Mutations in a nanobody directed at a translation elongation factor-like protein

The target is a translation elongation factor-like protein from the Patescibacteria group, and the chain studied may be a single domain of it. The site is a patch of strands and adjoining loops that mixes hydrophobic and charged side chains. The binder is a nanobody, numbered sequentially along its chain and not by an antibody scheme. None of these binders has been made or assayed, and all structures and binding effects are computed.

The target sequence is: MLEIKDRKMTYQKVGKVVHFFDKILVAVIEATDGAIKVGDMVRIGEEGTGVEQKVESMQVEHAQVDGVAKGKEAALKVTAAVKTGDVVYKVKE

The starting nanobody is: QVQLVESGGGLVQPGGSLRLSCAASGSLSDFDYVGWYRQAPGEQRESVASMDSDGDTKYADSVKGRFTISRDNAKNTVALQMNSLKPEDTAVYYCHAVWARGLAAGLYWGQGTQVTVSS

The target's F21, I24 and V26 offer hydrophobic surface, bordered by D22 and K23 on one side and by E56, S57, Q59 and K77 on the other. Initially, the nanobody's CDR1 rests against target I24 and its neighbours. In CDR2, D52, D54 and D56 form salt bridges with target K23, while K58 pairs with target D22. CDR3 covers the hydrophobic surface and makes backbone hydrogen bonds to target S57, Q59 and K77. Each mutant is built from, and compared with, the incumbent, meaning the best design so far.

The first mutant is Y33->D + A100->S, and its predicted affinity rises. In CDR1, Y33 lay against target F21, K23 and I24 and hydrogen-bonded to D22, whereas the smaller aspartate retains only F21. In CDR3, serine keeps the alanine's contact with target I24 and adds a hydrogen bond to K77. That bond may explain the gain, as might an acid near the target's K23, but the two mutations are not separated. Both pass into the new incumbent.

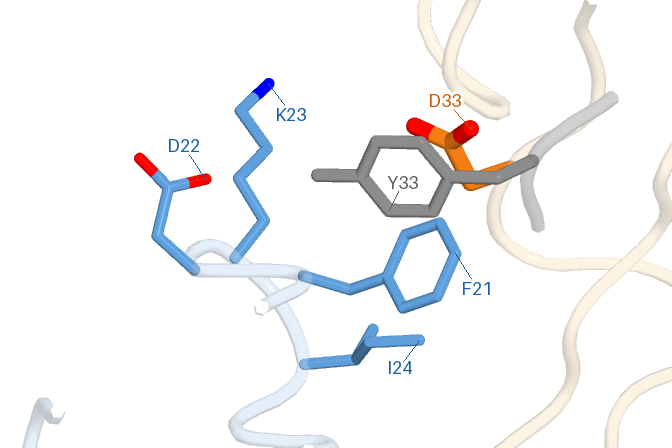
Y33->D beside target F21, D22, K23 and I24, with the old side chain in gray, the new one in orange and target residues in blue. Only one of the repeated predictions is pictured each time, with dashes for its possible hydrogen bonds; the text counts only contacts that most of the models share.

With D32->F, the modelled interaction gets much weaker. This CDR1 aspartate sits against target I24, which might seem to invite a hydrophobic partner, yet the mutant cannot be placed reliably on the target. The ring may be too large, or the aspartate may help to shape its loop.

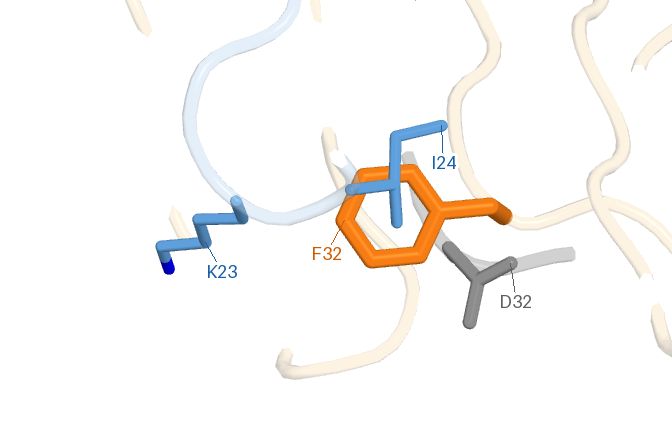
D32->F, shown with target K23 and I24.

Predicted affinity falls for D54->L + S100->L. Binder D54 has a salt bridge with target K23, and S100 touches target I24 while bonding to K77. The mutant's binding geometry is uncertain, but leucine can supply neither polar interaction, so either substitution could be responsible.

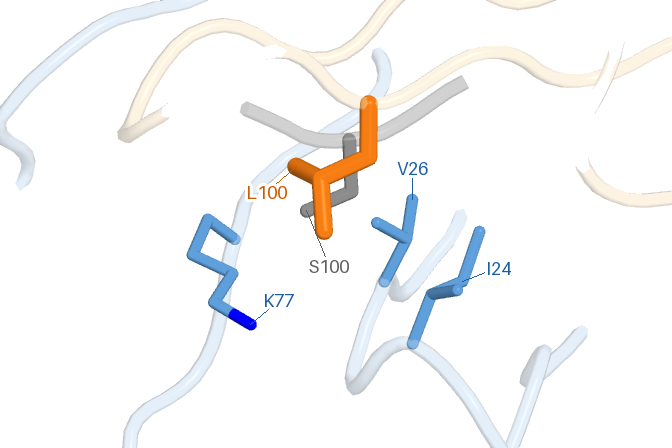
S100->L among target I24, V26 and K77.

D33->G + L107->Y also weakens the modelled interaction. In the incumbent, both residues touch target F21, and L107 in CDR3 bonds through its backbone to target Q59. Glycine removes one side chain while tyrosine enlarges the other, plausibly upsetting the fit around F21, although no dependable model of the complex emerges to show this.

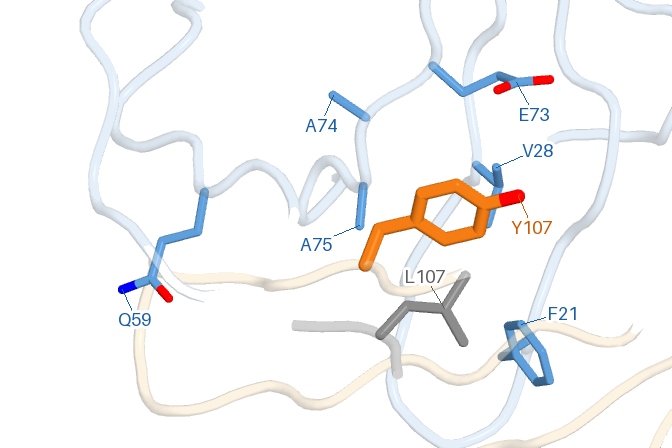
L107->Y with target F21, V28, Q59, E73, A74 and A75.

For D32->I, predicted affinity falls sharply, and the mutant's position on the target is unresolved. Isoleucine is smaller than phenylalanine but fares similarly beside target I24. Together the two results suggest that this position needs the aspartate's polarity or its influence on CDR1 conformation more than added hydrophobic surface.

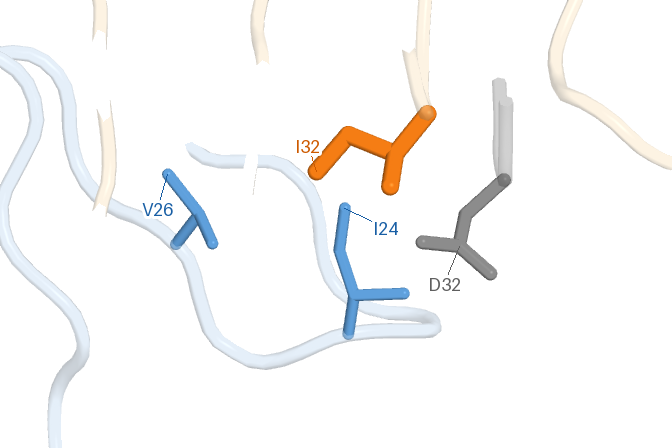
D32->I next to target I24 and V26.

The pair D33->Y + A104->R lowers predicted affinity. It restores the original tyrosine where D33 meets target F21, and puts a long cation in place of a CDR3 alanine that only grazes target S57. The new contacts cannot be established. The result is compatible with a preference for aspartate at 33, but the arginine could equally account for it.

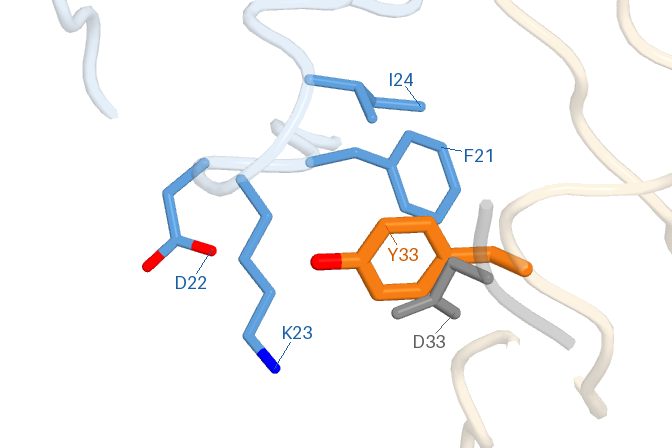
D33->Y with target F21, D22, K23 and I24.

When L107->P is introduced alone, the modelled interaction becomes far weaker. The leucine contributes both side-chain contact with target F21 and a backbone hydrogen bond to target Q59. Proline lacks an amide hydrogen and restricts backbone angles, so it probably distorts this stretch of CDR3, though the mutant yields no trustworthy bound structure.

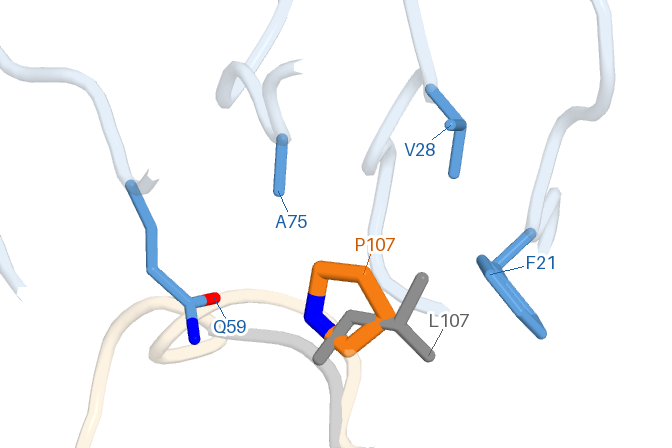
L107->P, overlaid on the earlier design's pose, with target F21, V28, Q59 and A75.

A105->F produces a large rise in predicted affinity. This CDR3 alanine touched target V26 and made a backbone hydrogen bond to Q64. Phenylalanine spreads across target V26, S57, Q59, A75 and K77, and its backbone bonds to Q59 instead. The ring appears to fill a hollow that a methyl group leaves largely empty.

The surrounding interface adjusts, with binder D33, Q44 and R45 gaining contact with target K23, T84 and H19, respectively. Meanwhile binder D56 loses its salt bridge to target K23, L107 its backbone bond to target Q59, and Y108 its contact with target H62. The new burial evidently outweighs these losses, and F105 joins D33 and S100 in the incumbent.

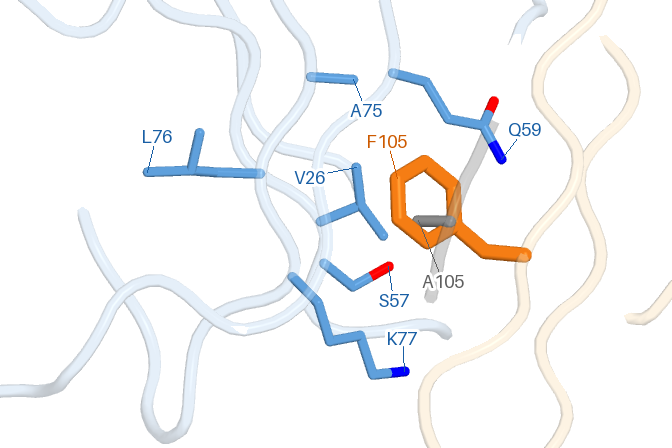
A105->F among target V26, S57, Q59, A75, L76 and K77.

Three CDR3 mutations, V98->L + L103->K + A104->R, together make the modelled interaction weaker. Leucine at 98 meets the same target residues as valine, F21 and I24. Lysine at 103 preserves the contact with target E56 and the backbone bond to S57, and adds a salt bridge to E56. Arginine at 104, where alanine had no stable partner, merely brushes the like-charged target K77. Binder F105 reaches target L76, but framework Y37 loses target H19. The cost cannot be assigned to any one mutation.

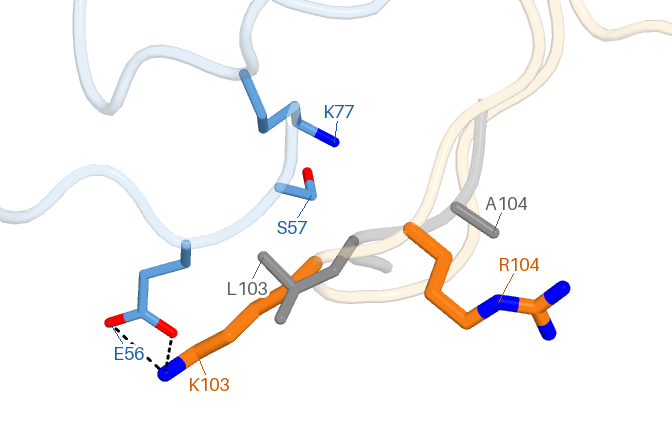
L103->K and A104->R with target E56, S57 and K77.

Predicted affinity drops steeply with K58->R + S100->W + G102->D, which leaves the binding mode undefined. Arginine could in principle maintain binder K58's salt bridge with target D22. Tryptophan, however, replaces the small hydroxyl-bearing side chain bonded to target K77, and aspartate replaces a glycine whose backbone binds that same lysine. Crowding or backbone strain there is a reasonable but unproven explanation.

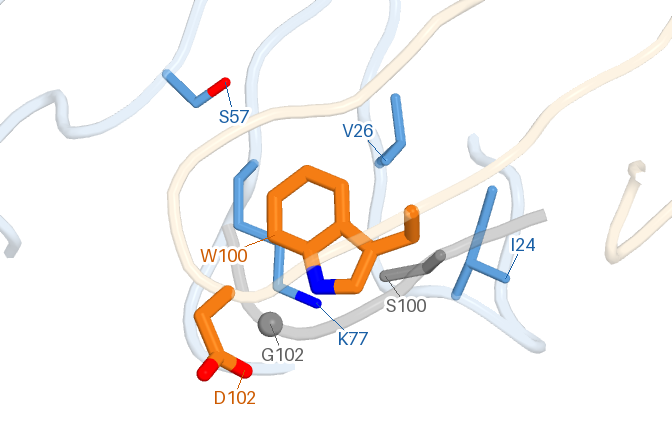
S100->W and G102->D with target I24, V26, S57 and K77.

Taken by itself, L103->K makes predicted affinity fall. The lysine again forms a salt bridge with target E56 and keeps the backbone bond to S57, while binder F105 and Y108 gain contact with target L76 and H62. These contacts do not explain the decline. An exposed ion pair may simply repay too little of the cost of displacing water.

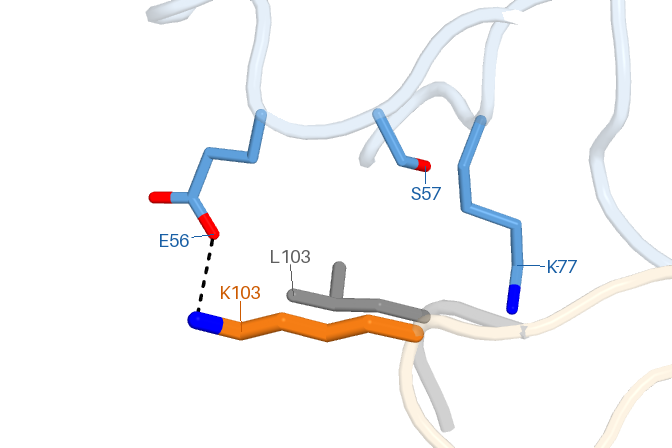
L103->K beside target E56, S57 and K77.

The modelled interaction is likewise weaker with D52->Y. Tyrosine still lies against target K23 and gains a hydrogen bond to D22, but gives up the aspartate's salt bridge to K23. Binder D33 and R45 lose their packing against target K23 and H19, while F105 and Y108 pick up target L76 and H62. In this background, the exchange around K23 seems unfavorable.

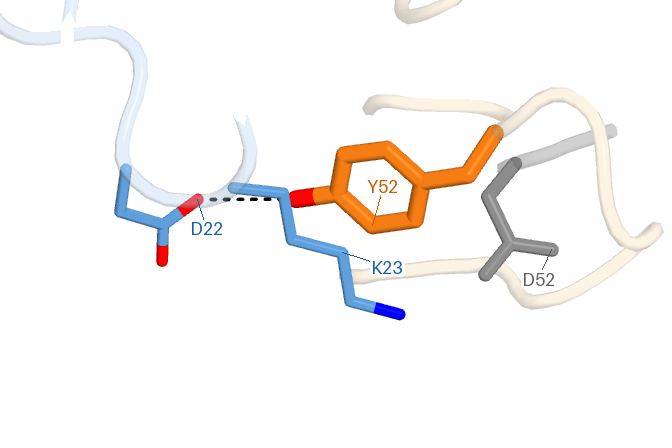
D52->Y beside target D22 and K23.

For V98->L + A104->R, predicted affinity falls. Leucine again reaches only target F21 and I24, and the arginine makes glancing contact with target S57. Binder S47 gains a hydrogen bond to target H19 and Y108 meets target H62, but D32 leaves target I24 and Y37 leaves H19. Every mutant containing R104 has now lost ground, although the arginine is never examined alone.

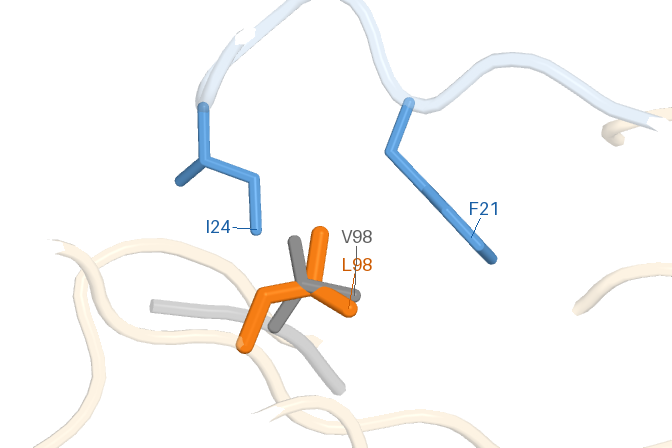
V98->L with target F21 and I24.

The combination H96->I + G102->Y + F105->N greatly weakens the modelled interaction. It alters CDR3 at the histidine against target F21, the glycine bonded to target K77 and the phenylalanine in the hollow beside target V26. No credible arrangement of the complex results. A small polar asparagine is unlikely to replace the ring's burial, but the other mutations may contribute as well.

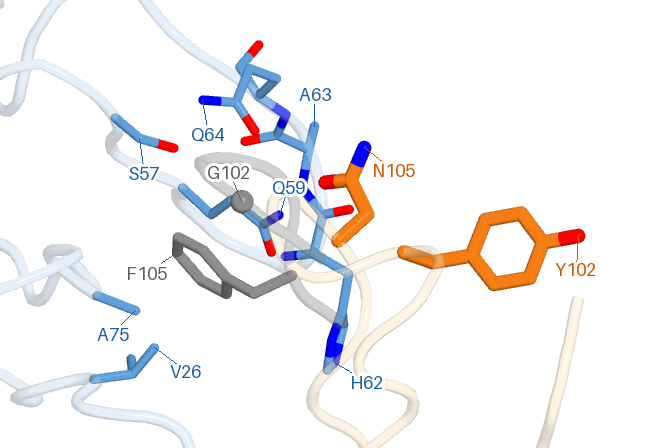
F105->N and G102->Y, overlaid on the earlier design's pose, with target V26, S57, Q59, H62, Q64 and A75.

With D52->Y + V98->L + L103->K, predicted affinity rises. Y52 rests against target K23 without the former salt bridge, while binder D54 gains one to that lysine. L98 now extends beyond target F21 and I24 to V26, and K103 pairs with target E56. Binder D33 shifts from target K23 to I24, and S47 bonds to target H19, whereas S100 loses target I24 and L107 loses a backbone bond to target H62.

Y52 and K103 each lower predicted affinity alone, and L98 has appeared only alongside R104, so the gain belongs to the combination. A small repositioning may let leucine pack more fully while D54 compensates at target K23. All three mutations enter the incumbent.

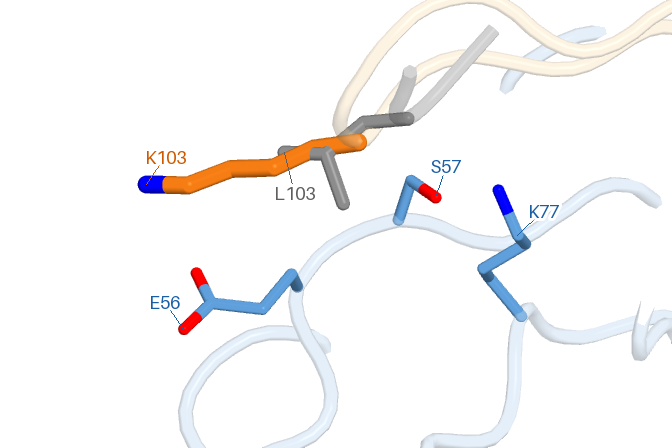
L103->K with target E56, S57 and K77.

L98->R + F105->M + L107->Y causes a large fall in predicted affinity, with no well-defined complex. Arginine brings charge to the hydrophobic surface of target F21, I24 and V26. Methionine replaces a rigid ring that by now also touches target M58 and L76, and tyrosine enlarges the leucine beside target F21. Any of these could disrupt the central packing.

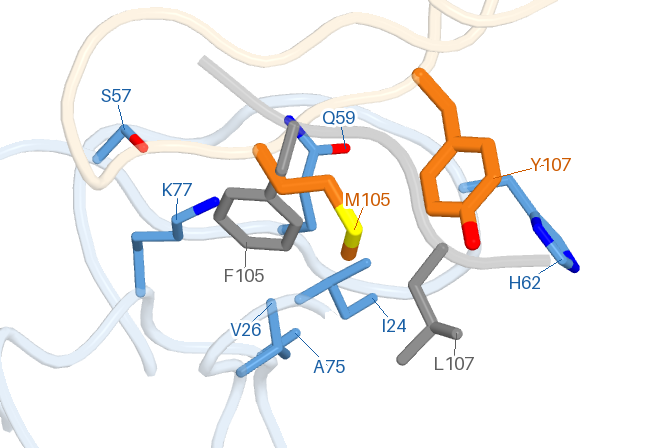
F105->M and L107->Y with target I24, V26, S57, Q59, H62, A75 and K77.

D30->S leaves predicted affinity essentially unchanged. Neither aspartate nor serine at this CDR1 position makes a persistent contact with the target, which probably explains the indifference. The incumbent keeps D30.

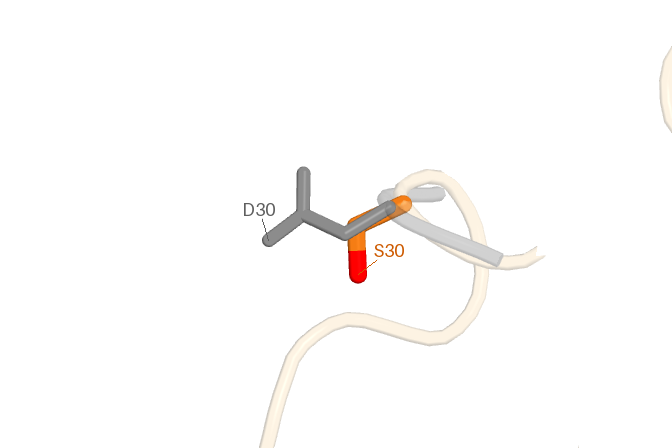
D30->S, with no target residue near enough to be drawn.

The best design overall therefore carries Y33->D + D52->Y + V98->L + A100->S + L103->K + A105->F. Its interface is modelled with confidence, and its predicted affinity is far above that of the starting nanobody.

Its sequence is: QVQLVESGGGLVQPGGSLRLSCAASGSLSDFDDVGWYRQAPGEQRESVASMYSDGDTKYADSVKGRFTISRDNAKNTVALQMNSLKPEDTAVYYCHALWSRGKAFGLYWGQGTQVTVSS

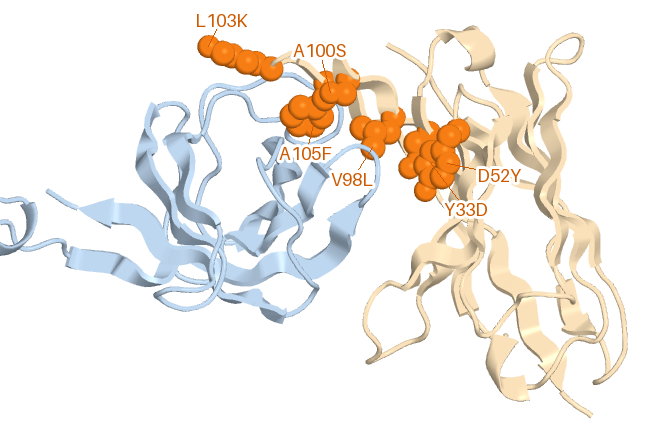
The whole final complex, with the target in pale blue, the binder in pale orange and side chains that differ from the start as orange spheres.

Against this target, the predictions most clearly favor a large aromatic side chain at binder position 105, in the hollow between target V26, S57, Q59, A75 and K77. Around it they favor aliphatic residues at 98 and 107, with H96 retained, to cover target F21, I24 and V26. Small residues, S100 and G102, suit the approach to target K77. At the polar margin, the preferred design keeps aspartates at 32 and 33, acids at 54 and 56 facing target K23, and K58 opposite target D22. Y52 and K103 are favored only in combination with each other and L98.

The predictions argue against hydrophobic replacements for D32 and against proline at 107. Less decisively, since these occur only with other mutations, they disfavor bulk at 100 or 102, arginine at 98 or 104, tyrosine at 107 and loss of the ring at 105. Filling the hollow gives the clearest modelled benefit, while an extra salt bridge at the rim is not sufficient by itself.